# Fitting a minibinder to a strand edge and a charged helix

How can a small protein satisfy exposed backbone, nonpolar side chains and clustered charges all at once? That is the problem posed by this site on a Bet v I/Major latex protein domain-containing protein from Malpighiales. All structures and binding outcomes here are predictions, with no affinity measurements behind them.

Target sequence: MALHGKIVTTLELKSSAEKFYKVWRSESFHVPKHASKHIQGVDVHAGDWETAGSIRIWQYTIVKAMEGSPREEVSFDDENRIITINGLEGDIMKLYKVYKPIWKFTPKGSGCLAKLTLEYEKLHPDVPVPEIYVDLIVHMTKDIDEALSMDS

Starting binder, 80 residues: SEQTLRDFMAFLREILIVLKRKLRQAKADGNKEAQAVLRDAIRQIRAKMAEGKAPKTFRFSFTFPASPTTEEEFEGTFPQ

Folding the sequences together gives this model.
Amino acid sequence: MALHGKIVTTLELKSSAEKFYKVWRSESFHVPKHASKHIQGVDVHAGDWETAGSIRIWQYTIVKAMEGSPREEVSFDDENRIITINGLEGDIMKLYKVYKPIWKFTPKGSGCLAKLTLEYEKLHPDVPVPEIYVDLIVHMTKDIDEALSMDS
Amino acid sequence: SEQTLRDFMAFLREILIVLKRKLRQAKADGNKEAQAVLRDAIRQIRAKMAEGKAPKTFRFSFTFPASPTTEEEFEGTFPQ
């Protein structure tokens, strides 16, 4: 059974790469406001909102009965607008040995091309591919884009 | 080699589950263009299953015609 894989999702967004990167780079405390249907909150467990290696605790809902509160470590590549997220604890880590979302924001016209690469390794063969988490992130990202495009 | 093929077939079945779920959502949304894309994607995966061969690396992608436009790709590796 193939335990290791990745899912790559690419979205064309209206907001600039700079605006999107800024949200994840230093202002992720705004995400619950922008994507309130999916994200109930986020807190810094260790570090701060701008320091690489900081640990964030999220509260999310995927479907009506499915909720989670993962702990994640973040790192940044400011030159290339890359955010790397490494799952540490939570119900997701009961299914996956590796859960690693990686964002890249590239300018495209007045907007951006947002690329999410979800690298994963399942703990056992019966674990499904983590596409439902990709769906959550995509829906959240569309809501954020709408919010940011309204804030000229 | 038998185990490799079984692993590949299981991976293709997981992709089918995802595509069928998305097709149900596209039907509920009345999105006929997305339905057409998803039906074609399902046909491609079923054709790949019928070939009966596991590649070293398999990539499968599809594009949702929506706002925003979204492309999704699955990648798996199957050591020979």
């Amino acid at each position: 059974m193939a335990l290791h894989g990745k899912i790559v999702t690419t979205l064309e967004l209206k907001s600039s790469a700079e605006k999107f990167y800024k949200v994840w780079r230093s202002e992720s405390f705004h995400v619950p406001k922008h994507a309130s249907k999916h994200i109930q909150g986020v807190d810094v467990h260790a570090g701060d909102w701008e320091t690489a290696g900081s640990i964030r605790i999220w509260q999310y809902t995927i479907v009506k009965a499915m909720e989670g509160s993962p702990r994640e470590e973040v790192s940044f590549d400011d030159e290339n607008r890359i955010i790397t997220i490494n799952g540490l604890e939570g119900d997701i880590m009961k299914l996956y040995k590796v859960y690693k979302p990686i964002w890249k924001f590239t300018p495209k016209g007045s907007g951006c091309l947002a690329k999410l690469t979800l690298e994963y390794e399942k703990l056992h063969p019966d674990v499904p591919v983590p596409e439902i988490y990709v769906d959550l992130i995509v829906h959240m990202t569309k809501d954020i884009d709408e919010a940011l495009s309204m804030d000229s | 080699s038998e185990q490799t093929l079984r692993d590949f077939m299981a991976f293709l079945r997981e992709i089918l589950i995802v595509l069928k779920r998305k097709l149900r959502q596209a039907k509920a949304d009345g999105n006929k263009e997305a339905q057409a894309v998803l039906r074609d994607a399902i046909r491609q995966i079923r054709a790949k299953m019928a070939e009966g061969k596991a590649p070293k690396t398999f990539r499968f992608s599809f594009t949702f015609p929506a706002s925003p436009t979204t492309e999704e790709e699955f990648e798996g590796t199957f050591p020979q």

The binder's second strand pairs with the target's first, while its first helix reaches a target loop and the acidic helix residues E131 and D135. Substitutions are always in the binder, and each variant is compared with the reference, the best design so far.

## K22L

Helix residue K22 forms salt bridges with target E131 and D135. Does leucine here favour or disfavour binding?

It strongly disfavours predicted binding, and no reliable complex emerges. Leucine cannot balance these carboxylates, which probably need a positive partner.

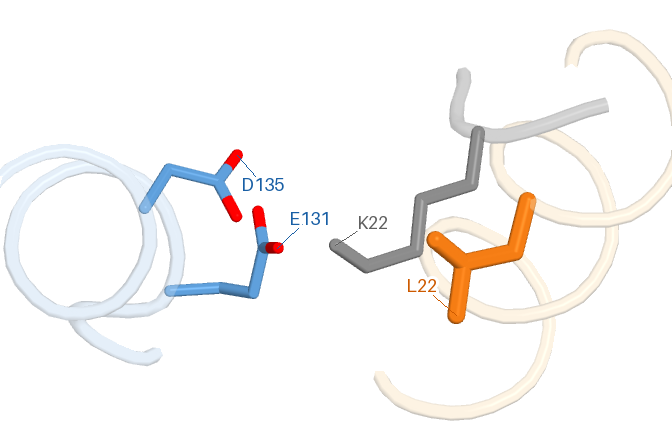
K22L beside target E131 and D135, with the old side chain gray, the new orange and target residues blue. Here and below, any dashes link polar atoms that lie close in one sampled model; only those that persist from model to model count as bonds in the text.

## D7N and E14I

In the same helix, D7 hydrogen-bonds to the backbone of target M1, while E14 pairs with target K122 and bonds to V129's backbone. Would D7N with E14I bind any differently?

Yes, far more weakly in the prediction, with no dependable placement. Isoleucine cannot make E14's polar contacts, but D7N may share the blame.

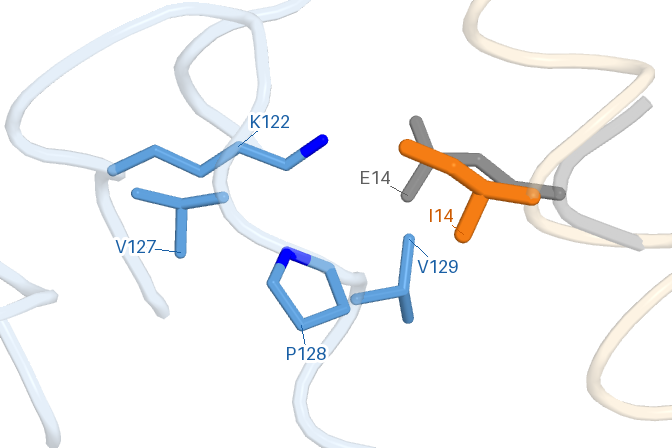
E14I with target K122, V127, P128 and V129.

## M9Q

Helix residue M9 has no lasting contact with the target. Is binding lost with M9Q?

No, predicted binding is preserved. Glutamine also stays out of the interface, although binder T70 now meets target L11. The reference stands.

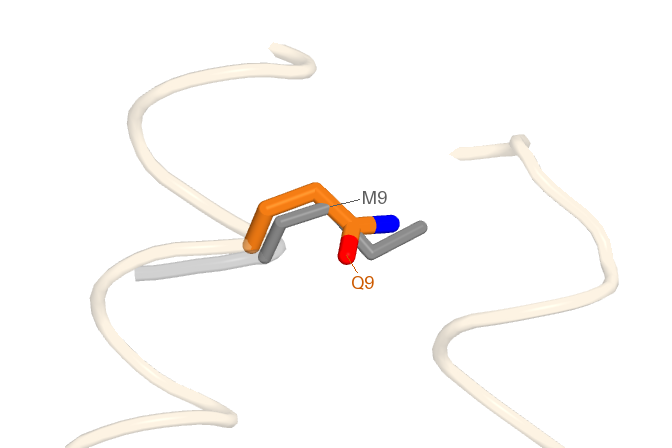
M9Q, with no target residue near enough to draw.

## E14S, E71D and E75Q

E14 holds target K122 and V129. Strand residues E71 and E75 pair with the backbone of target T10 and K6, and E75 also attracts K6's charge. With these three substitutions, would binding remain the same?

No, it is predicted to fall sharply, leaving the arrangement uncertain. Losing the salt bridges of E14 and E75 is a plausible cause, though no substitution is isolated.

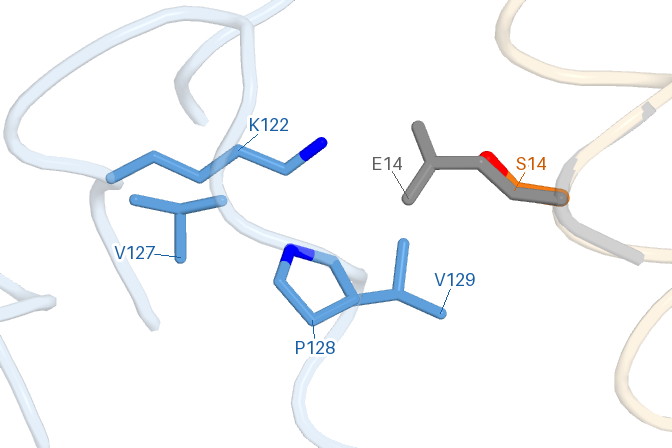
E14S overlaid on the earlier design's pose, with target K122, P128 and V129.

## F11E and E72D

F11 rests against target V129. E72 lies against target I7 and E131, close to the like charges of E131 and D135. Do F11E and E72D help or harm?

They greatly harm predicted binding, and no convincing complex forms. The pair trades a nonpolar contact for another acid and retains the negative charge at 72; either change could be costly.

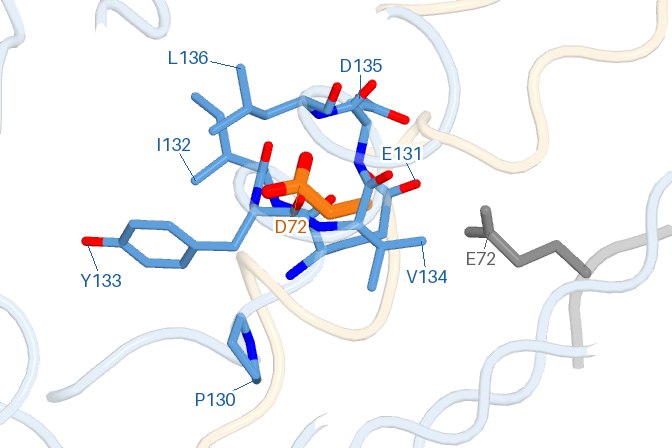
E72D overlaid on the earlier design's pose, with target residues including E131, V134 and D135.

## T69S

Loop residue T69 makes a backbone hydrogen bond with target E12. Does T69S favour or disfavour binding?

It does neither in the model. Serine only grazes target T10, L11 and E12, while binder T70 gains contact with L11, perhaps compensating. The reference is unchanged.

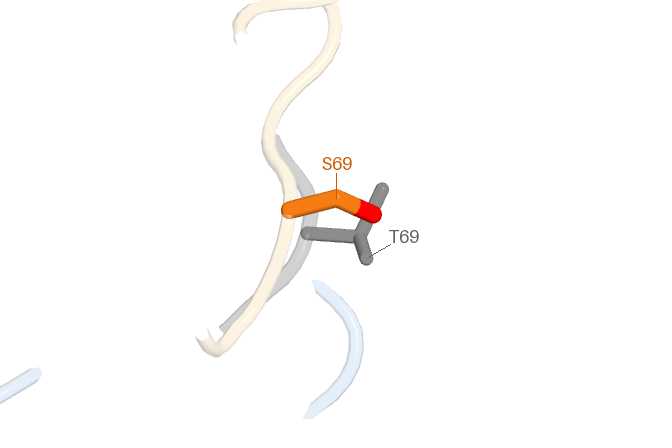
T69S, with no target residue close enough to show.

## E72N

E72 touches target I7 and sits beside the acids E131 and D135. Would neutral asparagine bind any differently?

Yes, much more weakly by computation, with no trustworthy pose. Removing the negative charge is evidently insufficient. The shorter side chain may give up contact with I7 without attracting the acids.

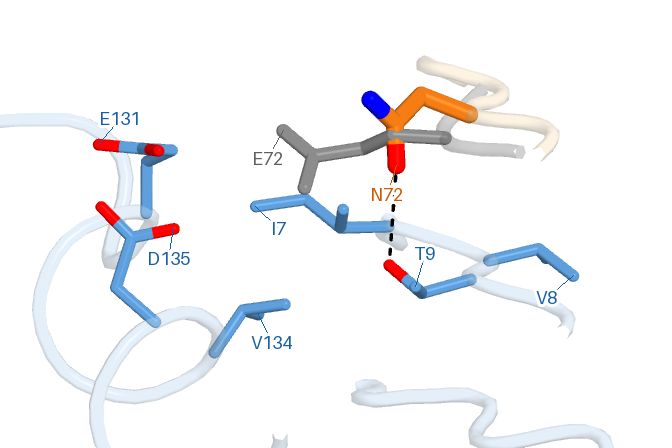
E72N with target I7, T9, E131 and D135.

## E72R

Again E72 lies against target I7, near E131 and D135. Is binding lost with arginine here?

No, predicted binding is gained, and this variant becomes the reference. R72 lies along target I7, T9 and V134, hydrogen-bonds to T9 and forms salt bridges with E131 and D135. Its length and positive charge probably supply what asparagine lacks, outweighing the loss of binder E75's salt bridge with target K6.

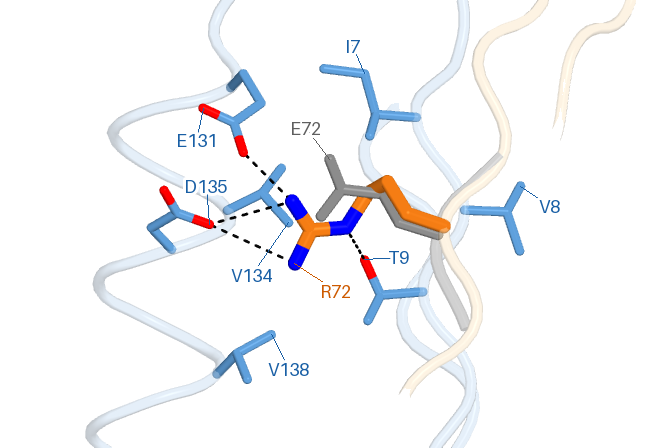
E72R among target I7, T9, E131, V134 and D135.

## A10T and T70E

Binder A10 makes no consistent contact, and strand residue T70 only brushes target T9, T10, L11 and K142. With A10T and T70E, would binding remain the same?

No, it is predicted to increase, and both join the reference. E70 settles against target T9 and forms a salt bridge with K142, while binder T10 remains unengaged. The new charge pair is the likelier explanation, though it is not tested alone.

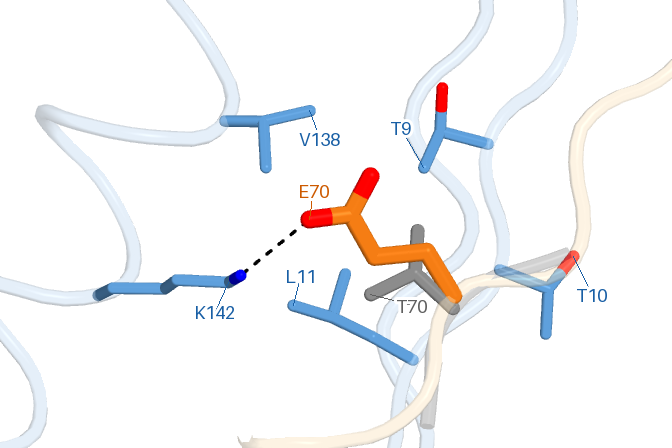
T70E with target T9, L11, V138 and K142.

## T69N and G76F

In this reference T69 only skims target T10 to E12, and strand residue G76 scarcely reaches target H4. Do T69N and G76F help or harm?

They harm modelled binding considerably. Yet N69 hydrogen-bonds to the backbone of target E12, and F76 meets target A2. These contacts do not explain the decline.

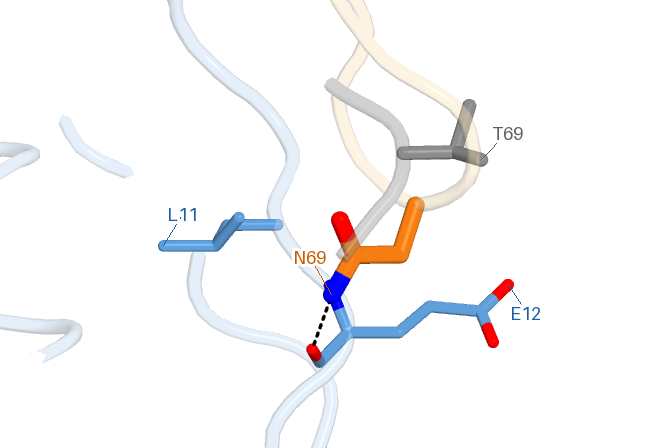
T69N beside target L11 and E12.

## D40E and T77V

D40, in the second helix, has no regular target partner, and strand residue T77 lightly touches target M1 and H4. Do D40E and T77V favour or disfavour binding?

Neither, the prediction says, so the reference stays. E40 remains unengaged, while V77 pairs with H4's backbone. Binder D7 and T10 gain contact with the target loop around P125, but E14 loses its hold on target K122 and V129, and R21 its bridge to E131. Gains and losses may cancel.

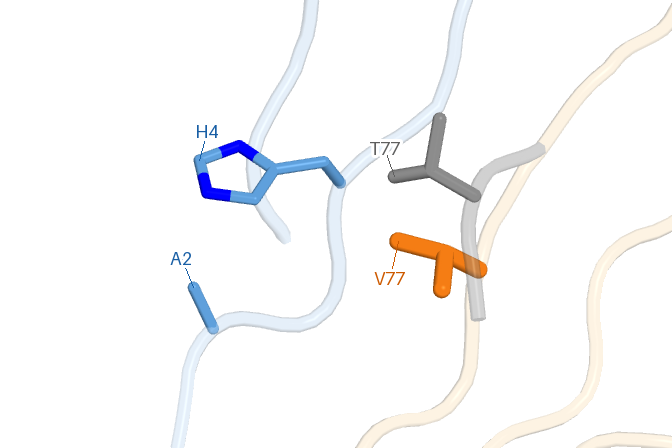
T77V with target A2 and H4.

## G76F, T77V and P79E

G76, T77 and P79 make only glancing contact with target M1 and H4. Would G76F, T77V and P79E together bind any differently?

Yes, more strongly in the model, and all three enter the reference. F76 now leans on target V129, while V77 and E79 pair with the backbone of target H4 and A2. Binder D7 and T10 again engage the loop as E14 lets go.

Replacing proline supplies a backbone NH, and valine suits strands, so longer pairing probably helps. Since G76F and T77V also occur in variants without a predicted gain, the credit belongs to the combination.

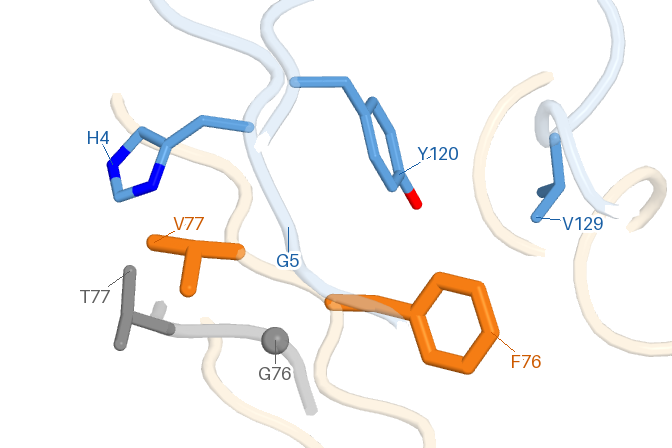
T77V and G76F with target H4, G5, Y120 and V129.

## F74Y

Strand residue F74 sits against target I7 and E131. Is binding lost with F74Y?

No, computed binding holds, and the reference keeps phenylalanine. Tyrosine retains the ring contacts and hydrogen-bonds to E131, but binder R72 loses its salt bridges, possibly offsetting the gain.

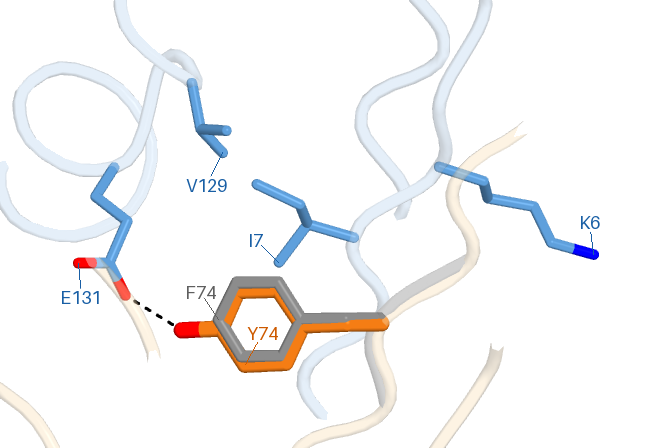
F74Y with target K6, I7, V129 and E131.

## D7E, E73D and F78I

D7 contacts target M1 and P125, E73 pairs with target V8's backbone, and F78 covers target M1 and L3. With D7E, E73D and F78I, would binding remain the same?

Yes, essentially, in the prediction, and none is kept. E7 retains only M1, D73 preserves the backbone pairing, and I78 covers the same residues. Position 78 apparently needs no aromatic ring.

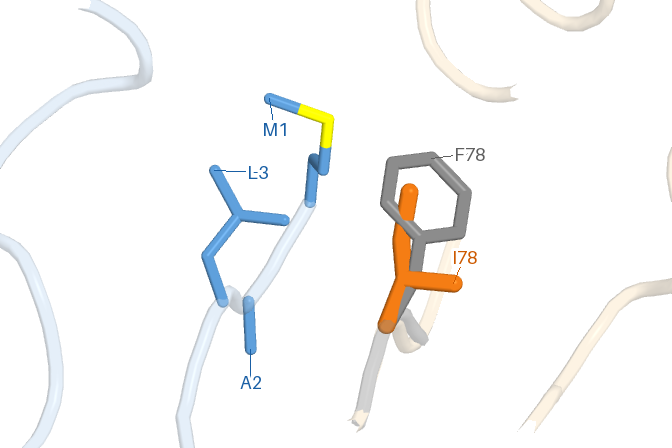
F78I with target M1, A2 and L3.

## D7E, R72Y and F74L

D7 touches target M1 and P125. R72 bonds to target T9, E131 and D135, and F74 lies against target I7 and E131. Do D7E, R72Y and F74L help or harm?

They severely harm predicted binding. E7 disengages, Y72 touches I7 and T9 without arginine's polar bonds, and L74 keeps only I7. Binder R21 and K22 gain bridges to D135, to little apparent avail. D7E is tolerated in the previous variant, so suspicion falls on 72 and 74.

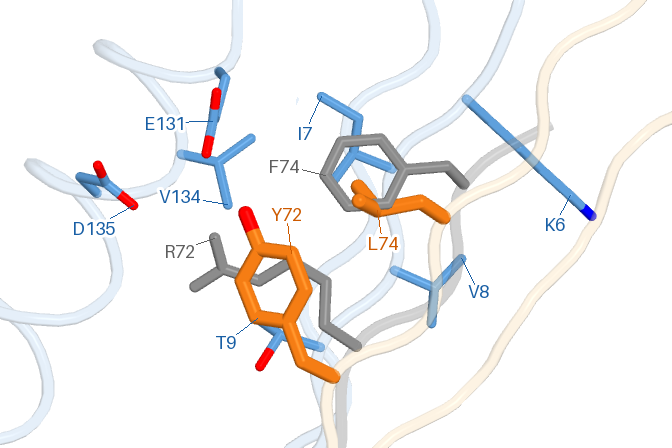
R72Y and F74L with target I7, T9, E131 and D135.

## F11H, E14G and K22R

F11 now rests on target L3, E14 merely skirts target K122 and the loop, and K22 pairs with target E131. Do F11H, E14G and K22R favour or disfavour binding?

They do neither by computation, and are set aside. H11 still meets L3, G14 grazes V129, and R22 bridges E131 and D135. Unlike leucine, arginine preserves the charge at 22, and E14 is probably expendable now that its earlier bonds are gone.

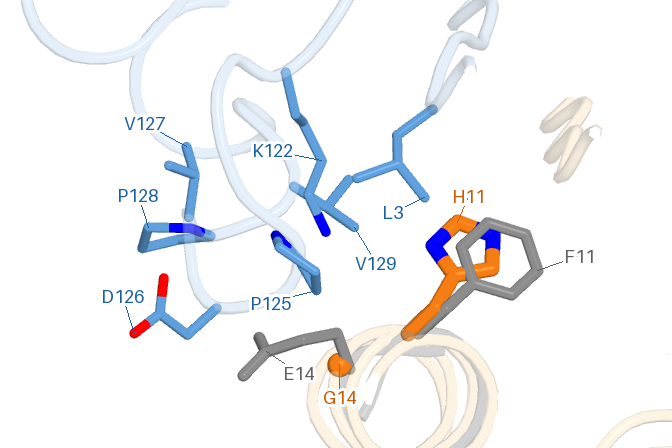
F11H and E14G with target L3, K122 and loop residues P125 to V129.

## E71A

E71 pairs through its backbone with target T10. Would alanine bind any differently?

No, essentially no differently in the model, so the reference stands. A71 keeps the backbone bond, suggesting that this side chain contributes little.

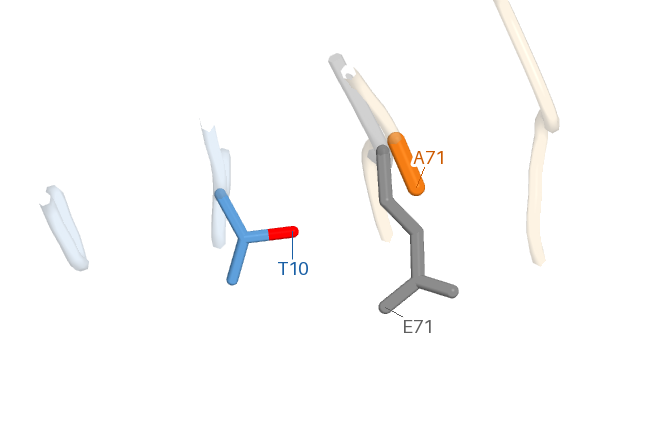
E71A beside target T10.

## What the target wants

The best design carries A10T, T70E, E72R, G76F, T77V and P79E. Its interface is confidently modelled, and it is predicted to bind far better than the start.

Final sequence: SEQTLRDFMTFLREILIVLKRKLRQAKADGNKEAQAVLRDAIRQIRAKMAEGKAPKTFRFSFTFPASPTEEREFEFVFEQ

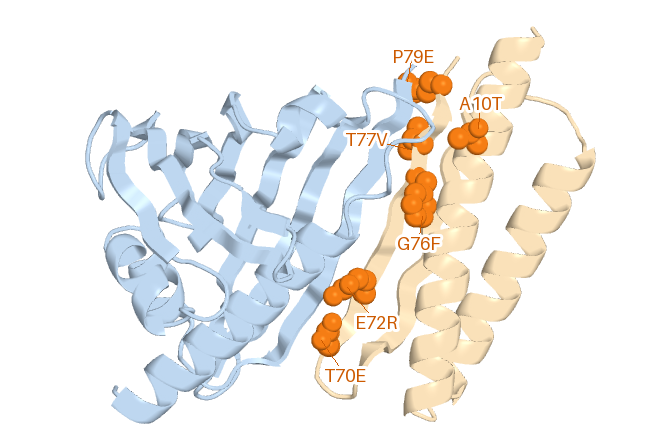
The final complex, with the target pale blue, the binder pale orange and side chains changed from the start as orange spheres.

The predictions favour a long binder strand whose backbone, at alternate positions from 69 to 79, pairs with the target from E12 back to A2. Side chains at 71 and 73 have some latitude. The intervening positions match their surroundings: an acid at 70 for target K142, arginine at 72 for T9, E131 and D135, aromatic rings at 74 and 76 for I7 and V129, and a bulky nonpolar group at 78 for M1 and L3.

On the binder's helix, the models favour positive charge at 21 and 22 facing the target's acids, a ring at 11 against L3, and contact from 7 and 10 with the loop around P125. They argue against leucine at 22, a short or uncharged residue at 72 and, less certainly, an acid at 11 or proline at 79. Added hydrogen bonds alone do not guarantee a predicted gain, particularly when existing salt bridges are lost.